Researcher: The binder covers a patch of helices and adjoining loops on chorismate mutase from the Terrabacteria group.

The target sequence is: METVKAFRGATTVDANTREAILAATRELLTEMIARNKIDPRRVISVFFTATPDLNAAFPAEAARQLGYNDWALLDSVEMAVPGSLPRCIRVLIHAYHGGPGQEVQHVYLREAKTLRPDRVAARD

The starting nanobody is: EVQLVESGGGVVQPGGSLRLSCVASRILDDYDPMAWYRQTPGNQRDWLATILSDGRTGYADSVKGRFTVSRDNAKNTVYLQMNSLRPEDTALYYCRDLQNPYWGQGTLVTVSS

The two are predicted to dock like this:
């Protein structure tokens, strides 16, 4: 039985430019879809956050470039917590997803690998 | 499991043309975006173009106007027509079903005088 699942992803961007933001976001979306075998027709919502130092493009444009034109997309600014990871893009996907035994794989790329849940869980 | 085989690469002079083919092992779904990427040594794969089953396309700025992507669903094949080739287009070219985690072997394009 399919249920709604939530998929988290994060990456970093080398520079505050339109192409760097879009390339990093395309990479992250593609890996989230592929590693989880998400059916794009079953996606409910996609939320993007960018840290305030990234303002040269809307990350959601990357989804449209990849052909996901029917998705419900929302861009937002990440809270500017001192000491947090700079030039960071996060993605949250809600989608109907396959039955038992299909584990959700959260995706952390580039410098965002320090945000991986298994690192936090291992400390506890 | 979907397998993709790229072909059509080769050596061409600057200004020349090549047509790459990507043959899929199964019938492409109406909603499966297909995309072309390329990779130079030491770098990650760069997105070049996407095509939807309804014929809509998108292109990276670096290739817009020179490259054209097309697909033939009856043959399970996607094409990349590359015109006005430049030395910086030298790379290993891949196609990908964007719902699939697998990469093929790629096809090498070399643009040199």
């Amino acid at each position: 039985m399919e249920t709604v699942k939530a998929f988290r992803g994060a990456t970093t961007v080398d520079a505050n430019t339109r192409e760097a933001i879009l390339a990093a976001t395309r990479e992250l979306l593609t890996e989230m879809i592929a590693r989880n075998k998400i059916d794009p027709r079953r996606v409910i919502s996609v939320f993007f956050t960018a840290t305030p130092d990234l303002n040269a493009a809307f990350p959601a444009e990357a989804a449209r470039q990849l052909g996901y034109n029917d998705w419900a997309l929302l861009d937002s600014v990440e809270m500017a917590v001192p000491g947090s990871l700079p030039r960071c893009i996060r993605v949250l996907i809600h989608a109907y997803h396959g039955g038992p035994g299909q584990e959700v794989q959260h995706v952390y790329l580039r410098e965002a690998k320090t945000l991986r849940p298994d690192r936090v869980a291992a400390r506890d | 499991e979907v397998q993709l085989v790229e072909s059509g690469g080769g050596v061409v002079q600057p200004g020349g043309s090549l047509r790459l083919s990507c043959v899929a092992s199964r019938i492409l779904d109406d909603y499966d975006p297909m995309a072309w990427y390329r990779q130079t040594p030491g770098n990650q794969r760069d997105w070049l173009a996407t095509i939807l089953s309804d014929g809509r396309t998108g292109y990276a700025d670096s290739v817009k106007g020179r490259f054209t992507v097309s697909r033939d669903n009856a043959k399970n094949t996607v094409y990349l027509q590359m015109n006005s080739l430049r030395p910086e287009d030298t790379a290993l070219y891949y196609c990908r079903d964007l719902q699939n985690p697998y990469w093929g072997q790629g096809t090498l394009v070399t643009v040199s005088s």

Modeller: All structures and binding outcomes here are computed, and none is measured. Numbering runs sequentially along each chain rather than following an antibody scheme.

Researcher: The first mutant pairs Y31→T in the binder's CDR1 with Q99→S in CDR3. Y31 rests against target R41, and Q99 against target P40. How does it fare?

Modeller: It ranks lower than the start, with no reliable placement on the target. Both side chains shrink and may no longer reach that loop.

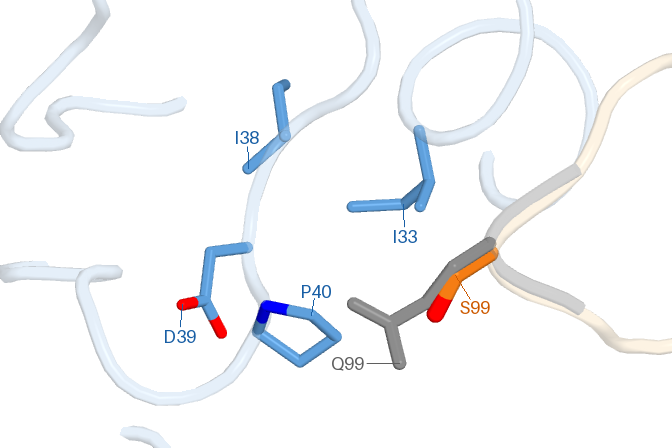
Q99→S, overlaid on the earlier pose near target D39 and P40, with the old side chain gray, the new one orange and target residues blue. Dashes in these pictures mark polar contacts in a single prediction; only those that persist from model to model count as bonds in the text.

Researcher: What about T50→I, at a CDR2 position touching target L66, with Q99→R, beside target P40?

Modeller: The ranking is about level, so the start remains the running best. I50 still meets L66, while R99 hydrogen-bonds to the backbone of target K37 and I38. Those bonds bring this pair no net gain.

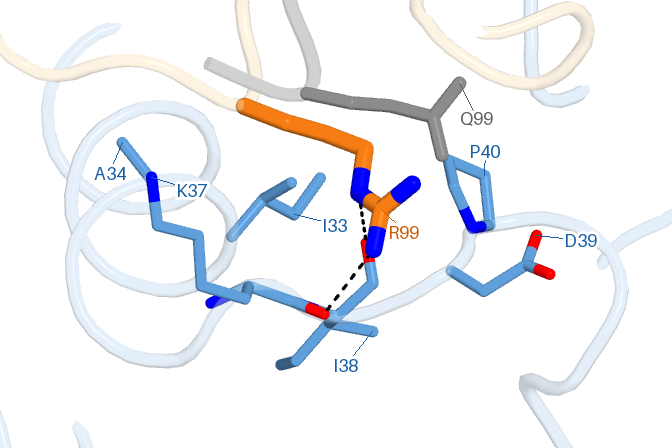
Q99→R beside target K37, I38, D39 and P40.

Researcher: Next come T50→S and, in CDR3, R96→P and L98→V. T50 and L98 touch target L66, and R96 forms a salt bridge with target E31.

Modeller: Together they are predicted to destabilize the complex greatly. The placement becomes uncertain. Proline lacks a backbone NH and could distort the base of CDR3, though its effect isn't isolated.

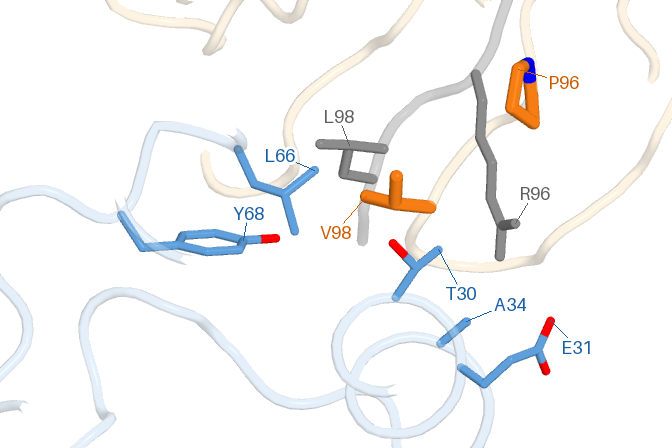
L98→V and R96→P near target T30, E31 and L66.

Researcher: Suppose T50→S and Q99→R come with R56→N in CDR2. The old residues touch target L66, P40 and, faintly, N69, respectively.

Modeller: This mutant ranks far higher and becomes the running best. S50 keeps L66, N56 grazes target G67 and N69, and binder P33 gains target P40. R99 lies along I38 to P40 and bonds to the K37 and I38 backbone, whose carbonyls suit arginine's hydrogen-bond donors. It made those bonds earlier without a gain, so the accompanying replacements probably matter.

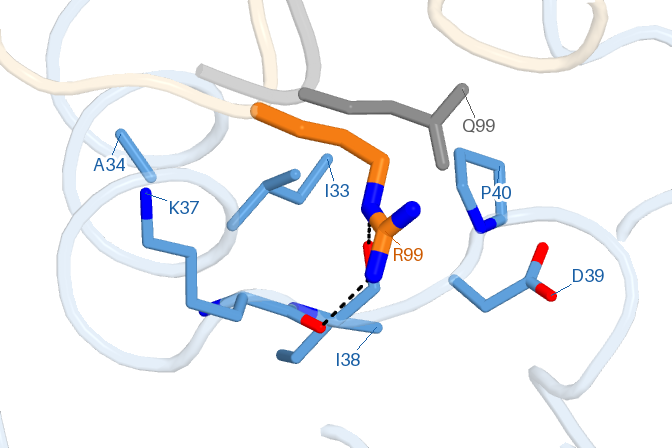
Q99→R alongside target K37, I38, D39 and P40.

Researcher: From there, what of L52→E and D54→T in CDR2? L52 leans on target G67 and Y68, and D54 sits near the like-charged target D70.

Modeller: The ranking hardly moves, and neither is kept. E52 retains only G67, and T54 has no lasting contact. Relief of repulsion may offset the lost packing.

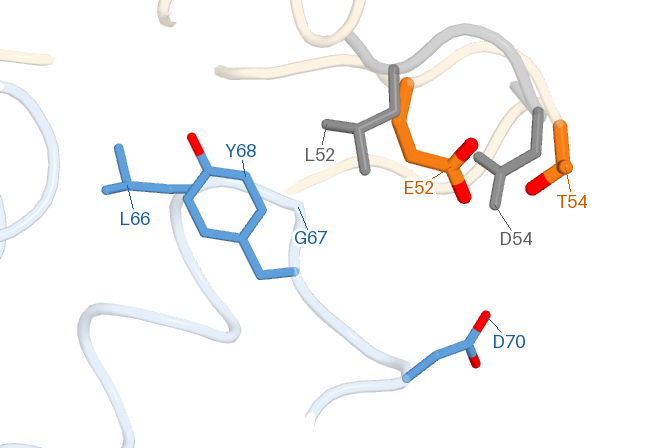
L52→E and D54→T near target G67, Y68 and D70.

Researcher: And G55→R with R96→L? G55, in CDR2, has no regular partner, while R96 pairs with target E31.

Modeller: These are expected to help, and both enter the running best. R55 only brushes target N69, and L96 makes no stable contact. Elsewhere, binder N56 settles against N69, T57 forms a backbone hydrogen bond with it, and R99 reaches target I33, while L52 leaves G67 and R99 leaves D39. The binder may seat better overall, and the salt bridge appears dispensable.

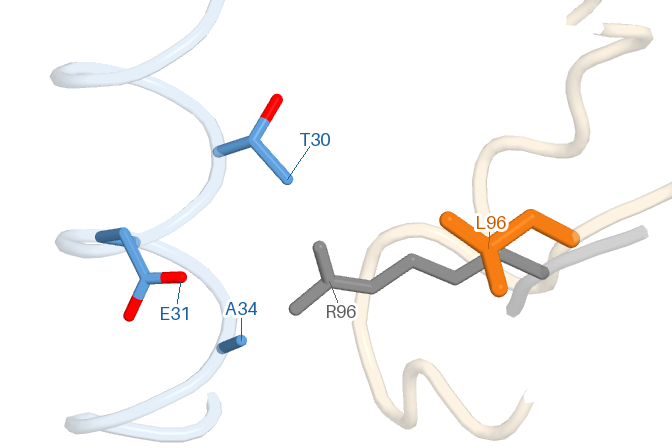
R96→L near target T30, E31 and A34.

Researcher: Now take Y31→F, P33→I and R99→Q. Y31 touches target D39 and R41, P33 in CDR1 touches P40 and Y68, and R99 holds I33, K37 and I38.

Modeller: That mutant ranks far lower. F31 keeps only R41, the new isoleucine keeps only Y68, and Q99 loses K37. Binder T57's bond to N69 also goes. A loosened hold on both target loops is a plausible cause.

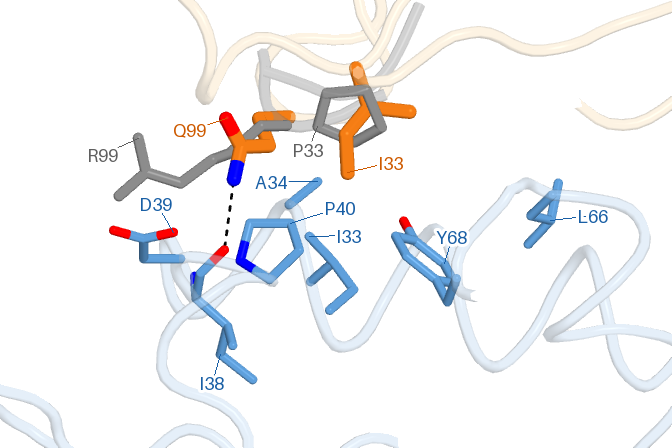
R99→Q and P33→I near target I38, P40 and Y68.

Researcher: What if R99 stays, with Y31→H beside target D39 and R41, and P33→L beside P40 and Y68?

Modeller: A large destabilization is predicted. H31 adds a hydrogen bond to D39, but L33 loses P40, and binder N56 and T57 let go of N69. Proline's compact, rigid ring may fit here better than a bulkier chain.

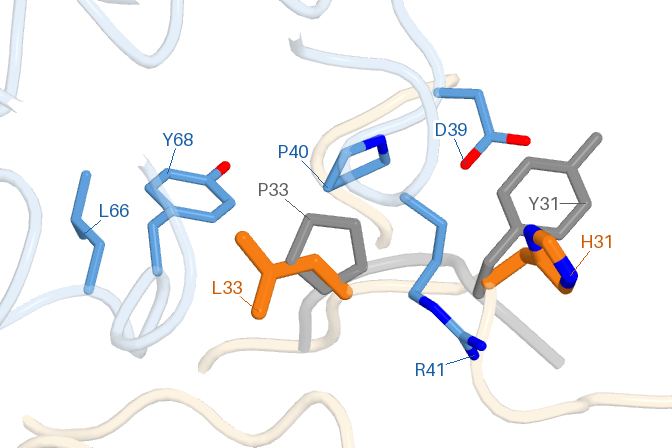
Y31→H and P33→L near target D39, P40, R41 and Y68.

Researcher: Consider Y31→L with R55→D. The tyrosine contacts target D39 and R41, and the arginine skims target N69.

Modeller: The pair is expected to hurt badly, and no dependable pose emerges. Aspartate might be repelled by target D70, but the leucine could equally be responsible.

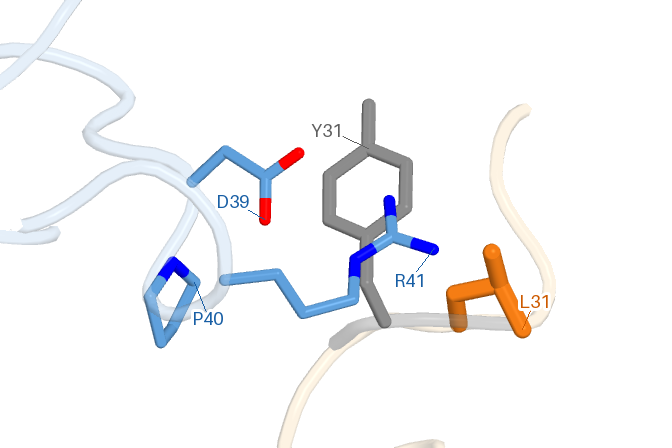
Y31→L near target D39, P40 and R41.

Researcher: How about Y31→P, P33→V and L98→G? Y31 meets target D39 and R41, P33 meets P40 and Y68, and L98 now rests on T30.

Modeller: It falls far below the running best, with its position unresolved. Moving a proline within CDR1 and putting flexible glycine in CDR3 could reshape both loops.

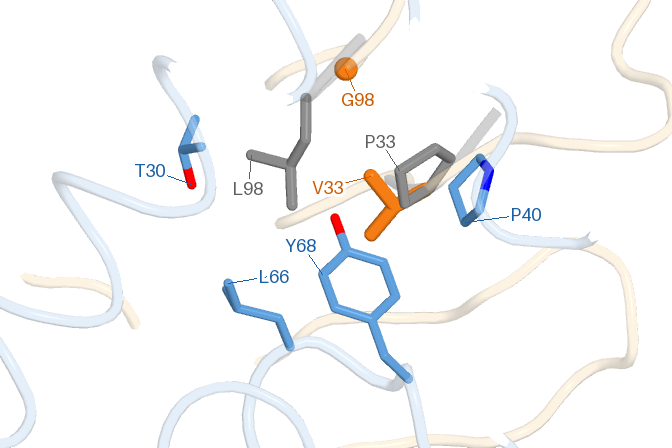
L98→G and P33→V, overlaid on the earlier pose near target T30, P40 and Y68.

Researcher: Within CDR3, what do R99→Q and P101→F do? R99 bonds to the backbone of target K37 and I38, and P101 sits against target A34.

Modeller: They are predicted to destabilize the complex severely. No convincing pose remains. Glutamine has less reach and fewer donors than arginine, and phenylalanine may crowd the helix at A34.

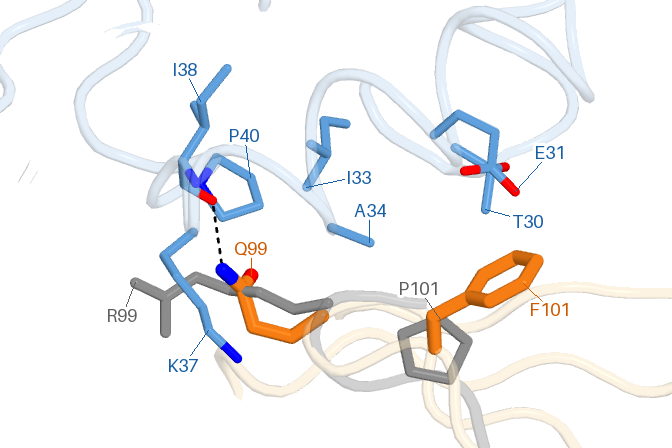
R99→Q and P101→F near target A34, K37 and I38.

Researcher: Another mutant combines Y31→L, next to target D39 and R41, with N56→R, where asparagine lies against target N69.

Modeller: It ranks much lower. R56 gains a salt bridge with target D70, but L31 loses contact, T57 loses its N69 bond, and binder R99 approaches the positive target R41. The salt bridge apparently cannot pay for those changes.

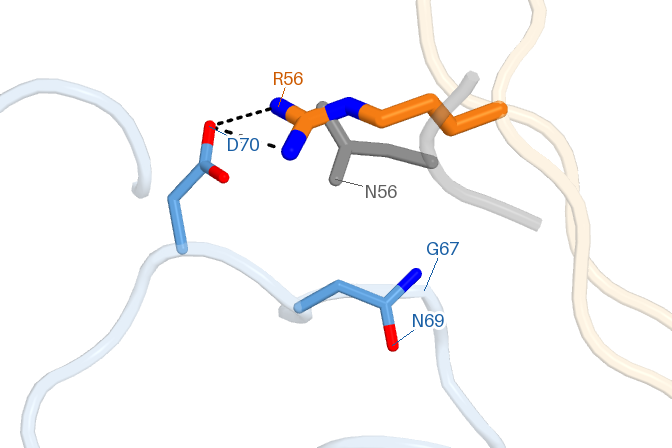
N56→R near target G67, N69 and D70.

Researcher: And P33→L, R55→Q and L98→M? P33 touches target P40 and Y68, R55 grazes N69, and L98 touches T30.

Modeller: These are expected to hurt considerably, leaving no trustworthy pose to inspect. Losing P33 is a recurring suspect, though it never changes alone.

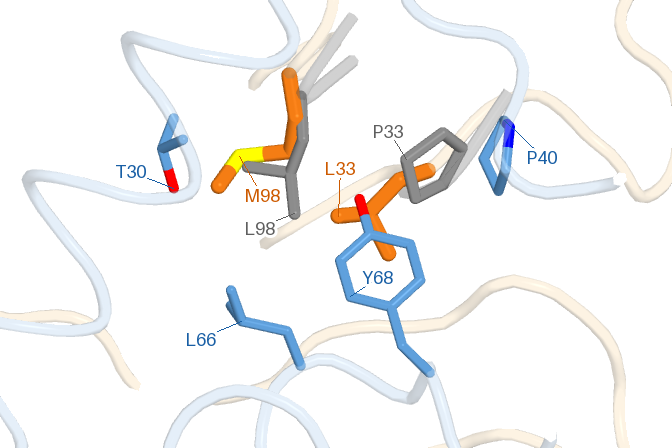
L98→M and P33→L near target T30, P40 and Y68.

Researcher: What happens with Y31→E, P33→K and Y59→H? Y31 lies against target D39 and R41, P33 against P40 and Y68, and Y59 in CDR2 lightly touches Q65.

Modeller: The ranking drops steeply, and the binder has no clear placement. Lysine would put a charge against a largely nonpolar spot, and glutamate could repel D39 even while attracting R41.

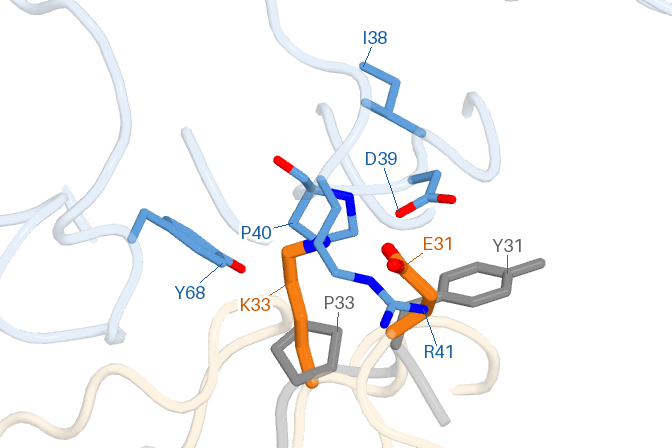
P33→K and Y31→E, overlaid on the earlier pose near target D39, P40, R41 and Y68.

Researcher: Then there is Y31→A with I51→V. Y31 contacts target D39 and R41, while I51 in CDR2 has no consistent target contact.

Modeller: This pair is predicted to stabilize the complex and becomes the running best. A31 just skims D39, P40 and R41, V51 stays out of contact, and binder L52 gains P40. A small residue may let the binder nestle closer, or V51 may adjust CDR2 from within. Either way, the aromatic ring isn't required.

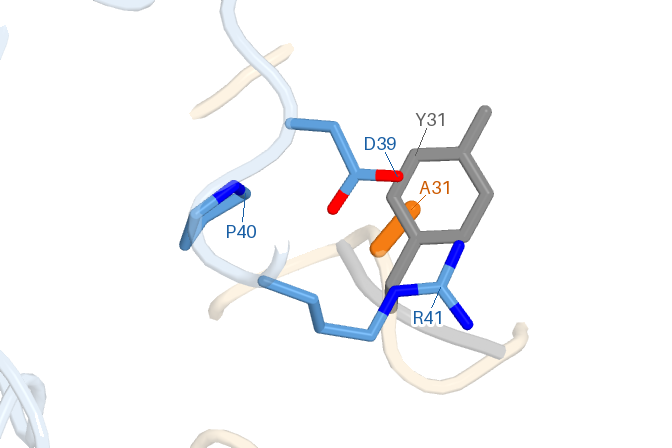
Y31→A near target D39, P40 and R41.

Researcher: What about L98→V and N100→Y in CDR3? L98 rests on target T30, and N100 hydrogen-bonds to target K37.

Modeller: That ranks lower and is not kept. V98 shifts to target I33, and Y100 makes a backbone bond with K37. R99 loses I33 and its own backbone's bond to K37, and T57 loses N69, although N56 gains a hydrogen bond there. CDR3 seems to slip from its seat.

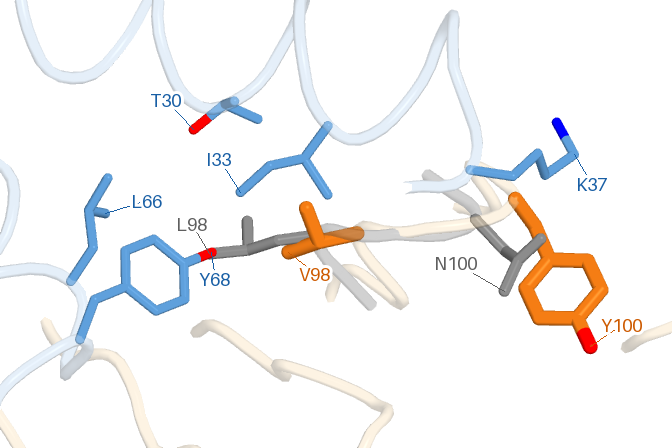
L98→V and N100→Y near target T30, I33 and K37.

Researcher: Which design is best overall?

Modeller: The one carrying Y31→A, T50→S, I51→V, G55→R, R56→N, R96→L and Q99→R. It ranks far higher than the start, with a confidently predicted interface.

Its sequence is: EVQLVESGGGVVQPGGSLRLSCVASRILDDADPMAWYRQTPGNQRDWLASVLSDRNTGYADSVKGRFTVSRDNAKNTVYLQMNSLRPEDTALYYCLDLRNPYWGQGTLVTVSS

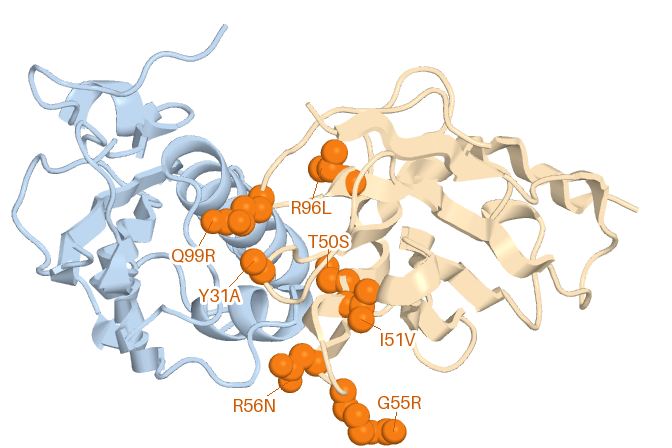
The final complex, with the target pale blue, the binder pale orange and side chains that differ from the start as orange spheres.

Researcher: So what does this target want from a binder?

Modeller: The predictions favor a hold on both target loops. Along one, binder R99 offers a long hydrogen-bond donor to the K37 and I38 backbone, N100 bonds to K37, and nonpolar P33 and L52 meet P40. Along the other, P33 touches Y68, the modest, polar N56 engages N69 and D70, and T57's backbone bonds to N69.

On the helices, framework W47 covers target R26, Q65 and L66, small S50 meets L66, L98 rests on T30, and compact P101 fits A34. Framework D61 pairs with target R18. Alanine serves at binder position 31.

The predictions disfavor mutants that replace P33, R99 or L98, or put proline at 96, although these replacements always come with others. Avoid, too, chasing an extra salt bridge or hydrogen bond at the expense of the surrounding fit.